The target is a SnoaL-like protein from Cyclobacteriaceae.

Target sequence: MLKTQLSTILFVLLLSFTAKGQIESNIINAAHAYARAQINSDVEAILNFTHPGLIEQAGGREEMKKTWQKIYDNQQSKGIRLQEFRVKEPIQHTRSSGEIHALVPVVTTSKVPGGQLITETNLIAVSEEGNDRWYFLETTSIDERNVTKVLEKWDGSLILPFKKAPVFKEDKK

Starting binder: MKLKLLPPFLVESDLESLRELDDDDDDDYLFTVYVEDEDGNIYQFWFYDGEAYVLSDNGFSRYRYTGPIEEVIREIVSQ

Modelled complex:
């Protein structure tokens, strides 16, 4: 009897710990998949991760697909290539009106003419509760003034960090 | 000249809508856009702390600016 009660309490504690960490793991796993899609210029995967509100503002999926393809073709012709898309911690998340919102710090490194361009920014990750599907918004043009144009349920409990200018590192000869 | 905003990150849909972002006195604001000109050249701009950072065919450049972001974009592209 005593061993059975202790095993049950330990099992419940293990389940509780696992459930709490699962949300953060799901966000991080989705962010890594988004990072791989970006590194590989995988436009279909990028669109699958793109928040539907942003796709609508772009004029639909096909229009946004054409835009990404145009940008990638232009970048390739100029030797511009995303080399690294690094997901950082800590991840902050909150719940708002049946959604989960998260801030995911990222650092990108691109090869550009004459050197590398390094940016430090954040993604907003969004899922409905049930958390089967994650969408991302890149916050490089998003702040408290415009975020609700796409995320109507954004309640301000997550504070968008101050953004940083890109850093150019000249090639060594 | 006719310039087109490319929408991958931008919530706003045209250059004139960028004026709403210009109203802020906060020098820490970072804003980025992709711009296509009539010849199909693509520019990536970042605006931060009174500076415009530009990635184009000519590489990465930095410009100190005053005035509306739309006019700065038009001036830099026309160079």
């Amino acid at each position: 009897m005593l061993k059975t009660q202790l095993s049950t309490i330990l099992f419940v504690l293990l389940l509780s710990f696992t459930a709490k960490g699962q949300i953060e793991s799901n966000i991080i796993n989705a962010a890594h998949a988004y990072a791989r899609a970006q590194i590989n210029s995988d436009v279909e995967a990028i669109l699958n991760f793109t928040h539907p509100g942003l796709i609508e503002q772009a004029g639909g999926r096909e229009e946004m697909k054409k835009t990404w393809q145009k940008i990638y073709d232009n970048q390739q012709s100029k030797g511009i290539r995303l080399q690294e898309f690094r997901v950082k911690e800590p991840i902050q998340h909150t719940r708002s009106s049946g959604e989960i919102h998260a801030l995911v710090p990222v650092v990108t490194t691109s090869k550009v003419p004459g050197g590398q361009l390094i940016t430090e920014t954040n993604l907003i990750a969004v899922s409905e509760e049930g958390n089967d599907r994650w969408y991302f918004l890149e916050t490089t043009s998003i702040d408290e003034r415009n975020v609700t144009k796409v995320l109507e349920k954004w309640d301000g409990s997550l504070i968008l960090p101050f953004k940083k200018a890109p850093v150019f590192k000249e090639d060594k000869k | 000249m006719k310039l087109k905003l490319l929408p991958p990150f931008l919530v706003e849909s045209d250059l004139e809508s960028l004026r709403e972002l210009d109203d802020d006195d906060d020098d820490d604001y970072l804003f980025t856009v992709y711009v296509e000109d009539e010849d199909g050249n693509i520019y990536q701009f970042w605006f931060y702390d009174g500076e415009a950072y530009v990635l184009s065919d000519n590489g990465f450049s930095r410009y100190r600016y005053t005035g509306p972001i739309e006019e700065v974009i038009r001036e830099i592209v026309s160079q």

All structures and binding outcomes described here are computational predictions rather than measurements.

## Trial 1: positions 8, 10 and 56

Predicted affinity improves after P8->V + L10->G + S56->G, and this variant becomes the incumbent. In the binder's N-terminal loop, V8 keeps proline's contacts with the target's helical T67, W68 and I71 and adds M64. Both loop glycines only graze the target, while binder Y34 gains a hydrogen bond to target Q75. Fuller nonpolar packing at position 8 may help, though no replacement is isolated.

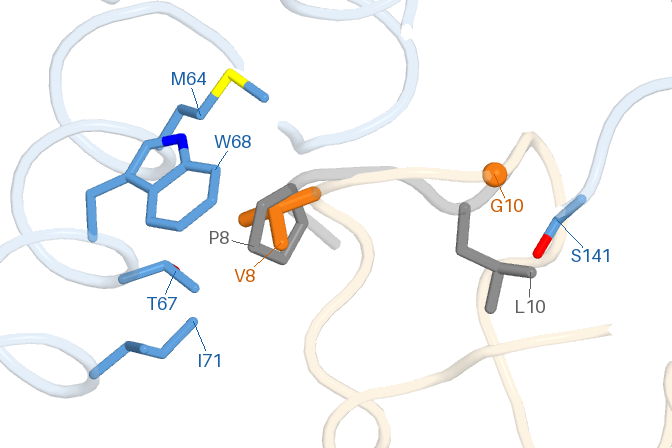
P8->V + L10->G beside target M64, T67, W68, I71 and S141, with old side chains gray, new ones orange and target residues blue. The close-ups each come from a single predicted structure, whose polar contacts are dashed; the text follows the consensus of the predictions, so the two can differ.

## Trial 2: positions 11, 31 and 32

With V11->L + F31->L + T32->S, binding is expected to stay about level with the incumbent, which is retained. Loop residue L11 trades target Q57 for K149 while keeping N146 and V150. On the binder's first strand, the smaller L31 withdraws from target S141, and S32 preserves threonine's contacts. Small gains and losses may cancel.

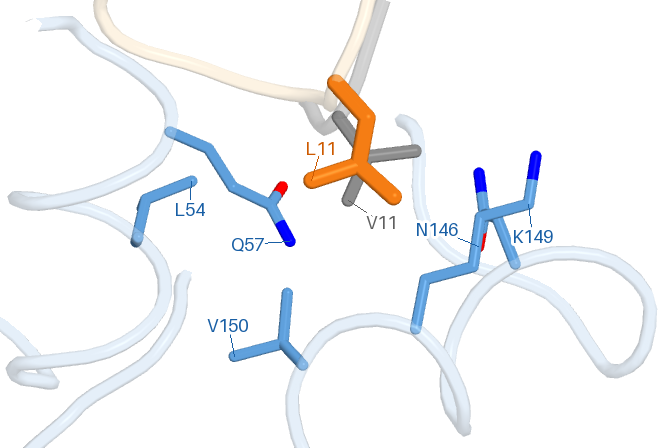
V11->L with target L54, Q57, N146, K149 and V150.

## Trial 3: positions 6, 11, 34 and 57

The predicted effect of L6->F + V11->M + Y34->L + D57->E is a reduction in binding. Binder F6 loses target I71, and M11 leaves valine's site at target Q57, N146 and V150. Strand residue L34 cannot form tyrosine's hydrogen bond to target Q75. Loop residue E57 loses the salt bridge to target K78 despite keeping its charge, suggesting that side-chain length matters.

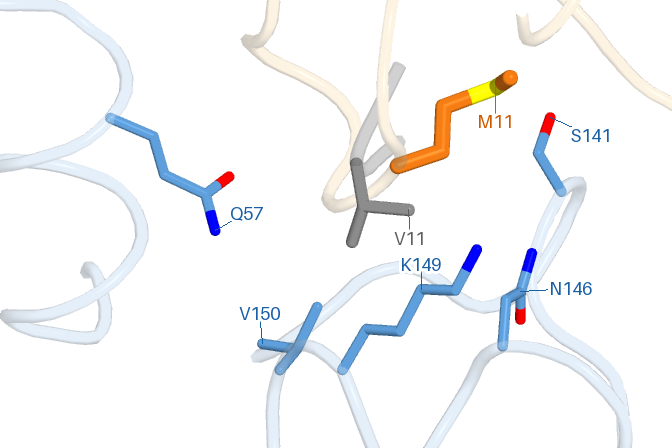
V11->M with target Q57, S141, N146, K149 and V150.

## Trial 4: positions 24, 30 and 48

D24->A + L30->W + Y48->F appears in the model to leave binding about the same, so the incumbent stays. In the binder's loop, A24 gives up a salt bridge to target R145, while W30 exchanges target T140 for K164 and A165, possibly compensating. On the second strand, F48 meets target A165 as tyrosine does, so that contact needs no hydroxyl.

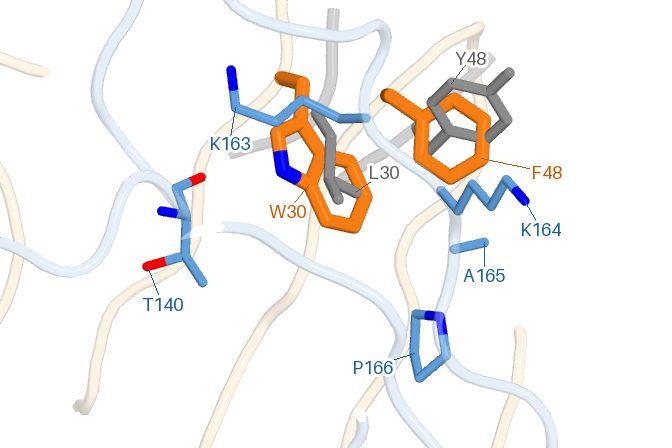
L30->W + Y48->F near target T140 and K163 through P166.

## Trial 5: positions 41, 56 and 60

Computed affinity falls after N41->E + G56->Y + F60->R. Binder E41 gains a hydrogen bond to target N74 and a salt bridge to K78, against which binder Y56 also packs. However, binder D57 loses its own bridge, and on the fourth strand R60 largely abandons phenylalanine's site at target L117, P166 and F168. The new contacts seem poor compensation for that nonpolar packing.

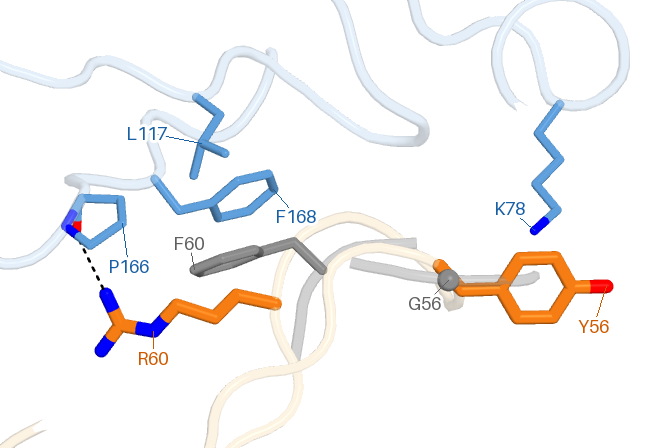
F60->R + G56->Y with target K78, L117, P166 and F168.

## Trial 6: positions 9, 11, 32 and 48

With F9->Q + V11->L + T32->S + Y48->F, binding is expected to increase, making this the new incumbent. Binder Q9 keeps phenylalanine's contacts with target W68 and E138. L11 now nestles among target L54, I142, N146, K149 and V150, with a backbone hydrogen bond to Q57. Binder S32 adds a backbone-to-backbone hydrogen bond with target T140, and F48 reaches target K163.

All but F9->Q have already appeared in neutral trials. Glutamine may let the loop seat leucine more deeply, but the gain can be assigned only to the combination.

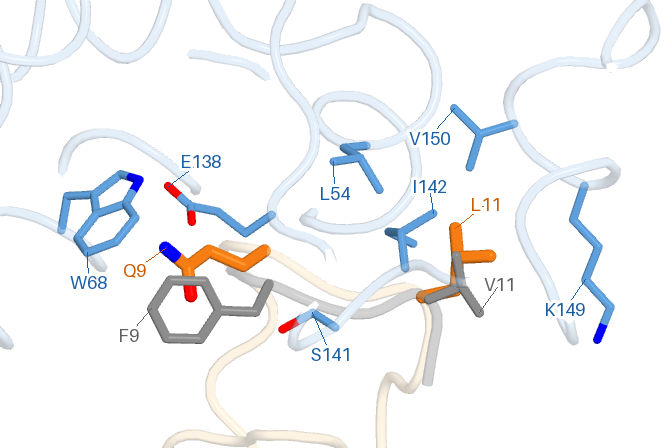
V11->L + F9->Q among target L54, W68, E138, I142, K149 and V150.

## Trial 7: positions 8, 11 and 60

The predicted effect of V8->L + L11->E + F60->H is a large reduction in binding. Binder L8 keeps valine's partners, but neither E11 nor H60 holds a stable contact. Both put polar groups where nonpolar side chains meet largely hydrophobic surfaces, and the cost of shedding water plausibly keeps them away.

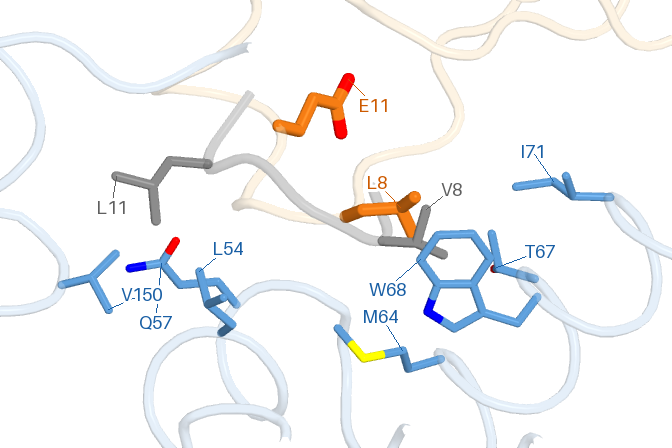
V8->L + L11->E near target L54, Q57, T67, W68, I71 and V150.

## Trial 8: positions 4, 13, 28 and 57

K4->H + S13->V + D28->H + D57->N appears to impair modelled binding. Binder H4 removes a like-charge pairing with target K70, but it, V13 and H28 all lack lasting contacts, so the contact between binder D28 and target F162 disappears. Neutral N57 offers target K78 a hydrogen bond instead of a salt bridge, probably a poorer exchange. Binder L11 also loses some packing.

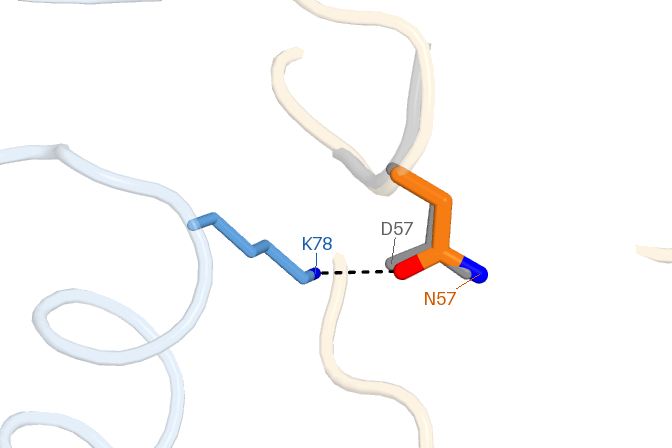
D57->N beside target K78.

## Trial 9: positions 9, 20 and 57

Predicted affinity decreases after Q9->Y + E20->D + D57->W. Binder Y9 leaves target W68 and E138, and nearby L11 loses target L54 and I142, suggesting a displaced loop. Aromaticity alone cannot explain this, since the original F9 makes both contacts. Binder W57 lies against target K78 without pairing its charge, while helical D20 loses only a marginal contact with target R145.

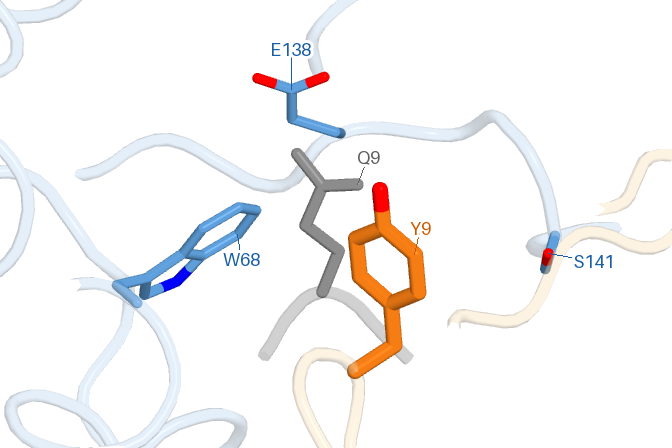
Q9->Y with target W68, E138 and S141.

## Trial 10: positions 6, 28 and 29

With L6->E + D28->F + Y29->F, binding is expected to fall far below the incumbent's. Binder E6 leaves leucine's site on target T67 and I71 and ends up near the like-charged E138. Binder P7 and V8 also lose helix contacts, as though the charge dislodges the loop. Further along, F28 still meets target F162, while F29 keeps target D143 but loses R145.

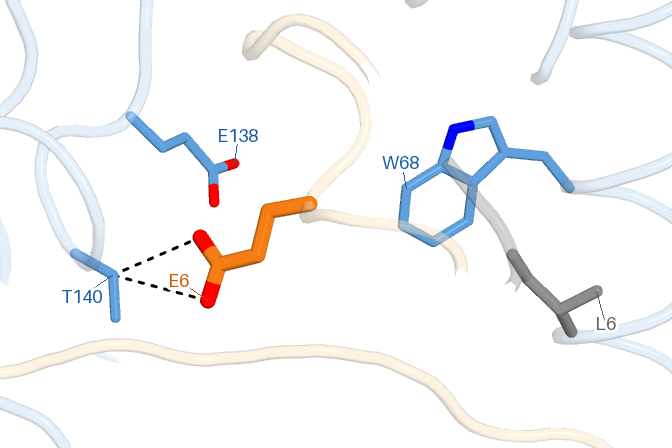
L6->E near target W68, E138 and T140, with the old binder superimposed on the new pose.

## Trial 11: positions 8, 36 and 55

The computed effect of V8->M + E36->Q + L55->D is a steep reduction in binding. Binder M8 adds target M64, but on the first strand Q36 forfeits the salt bridge to target K70. On the third strand, D55 loses target V112 and places a charge against nonpolar I80. These costs probably outweigh its new backbone hydrogen bond to target K78.

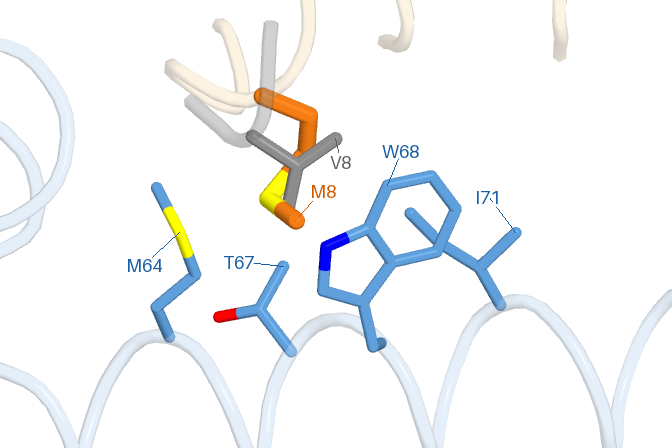
V8->M with target M64, T67, W68 and I71.

## Trial 12: positions 20, 21, 42 and 60

E20->R + L21->E + I42->E + F60->Q appears to impair predicted binding severely. The complex cannot be modelled reliably, so the new contacts are unknown. In the incumbent, helical E20 and L21 only skim target R145, whereas strand residue I42 rests on target K70, I71 and N74, and F60 covers the patch around target L117. Making these last two polar is the likelier cause.

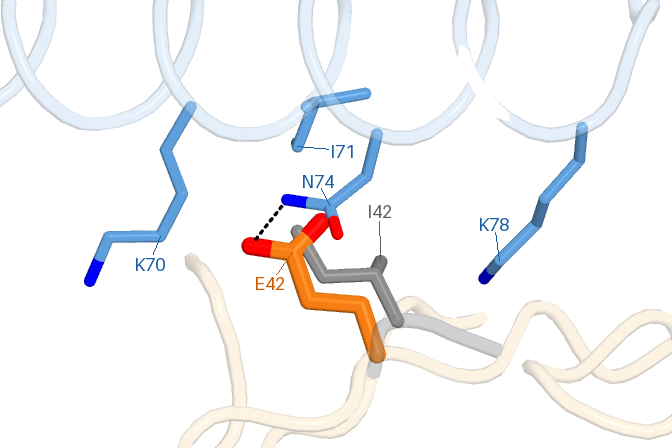
I42->E with target K70, I71, N74 and K78.

## Trial 13: positions 30, 36, 57 and 60

Modelled affinity drops after L30->Y + E36->A + D57->S + F60->Y. Binder Y30 retains leucine's contacts with target T140 and K163, but A36 and S57 remove the salt bridges to target K70 and K78. Binder Y60 keeps target L117 and F168 yet loses P166. The missing charge pairs offer a plausible explanation, perhaps compounded by reduced packing.

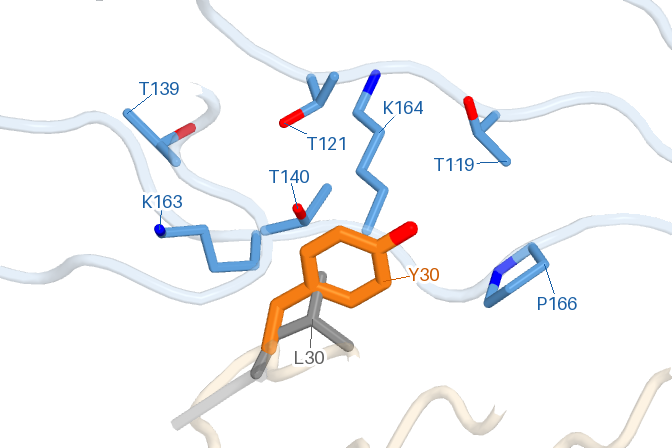
L30->Y near target T139, T140, K163, K164 and P166.

## Trial 14: positions 6, 11 and 42

With L6->M + L11->Y + I42->W, binding is expected to decrease sharply. Binder M6 and W42 keep their predecessors' partners, though that does not guarantee an equal fit. Y11 retains only target N146 and V150, suggesting that its ring cannot occupy leucine's pocket. Binder Q9 also loses target W68, and S32 its backbone bond with target T140.

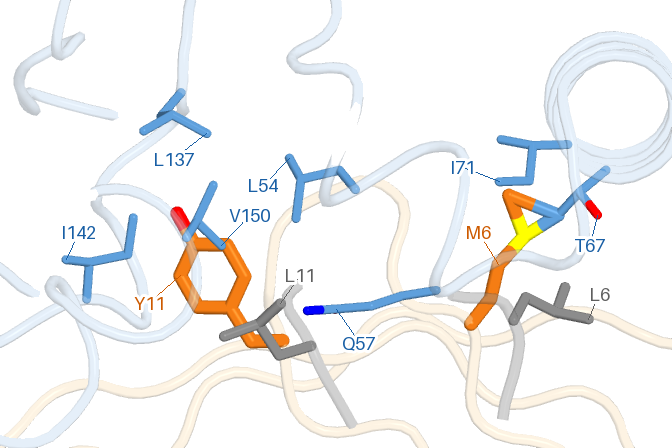
L11->Y + L6->M near target L54, Q57, T67, I71, I142 and V150.

## Trial 15: positions 24, 55 and 57

The predicted effect of D24->E + L55->F + D57->S is a large reduction in binding. Binder E24 and S57 lose the salt bridges to target R145 and K78, while F55 keeps target I80 and V112 and adds P113. The contacts do not fully explain the size of the fall, since each bridge is also absent from a variant with a milder outcome.

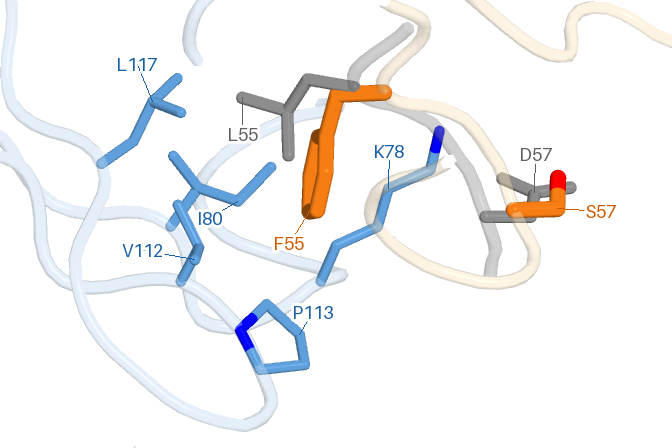
L55->F + D57->S with target K78, I80, V112, P113 and L117.

## The resulting design

The best design comes from trial 6 and carries P8->V + F9->Q + L10->G + V11->L + T32->S + Y48->F + S56->G. Its interface is modelled with confidence, and it is predicted to bind far better than the starting binder.

Final binder: MKLKLLPVQGLESDLESLRELDDDDDDDYLFSVYVEDEDGNIYQFWFFDGEAYVLGDNGFSRYRYTGPIEEVIREIVSQ

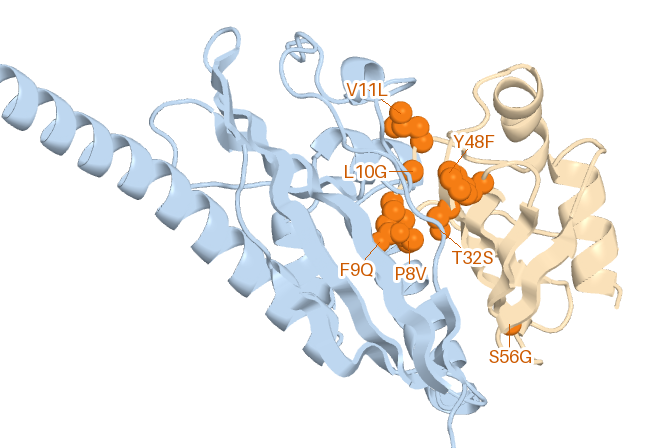
The final complex, with the target pale blue, the binder pale orange and side chains that differ from the start as orange spheres.

Because replacements always come in groups, preferences at single positions remain inferences. The predictions favor aliphatic side chains in the binder's N-terminal loop: L6 and V8 against the target helix bearing T67 and I71, and L11 in the pocket around target L54, I142 and V150. Between them, Q9 suits target W68 and E138. Along the binder's sheet, they favor small S32 bonding to target T140 and S141, I42 on target I71, L55 on target I80 and V112, and aromatic W46, F48, Y53 and F60 over target L117, A165, P166 and F168.

Binder E36 and D57 supply favored acidic partners for target K70 and K78, and every variant replacing either is predicted to bind worse. The predictions also argue against charged or polar side chains at binder positions 6, 11, 42, 55 and 60, and against assuming that a larger hydrophobic residue will fill these sites better.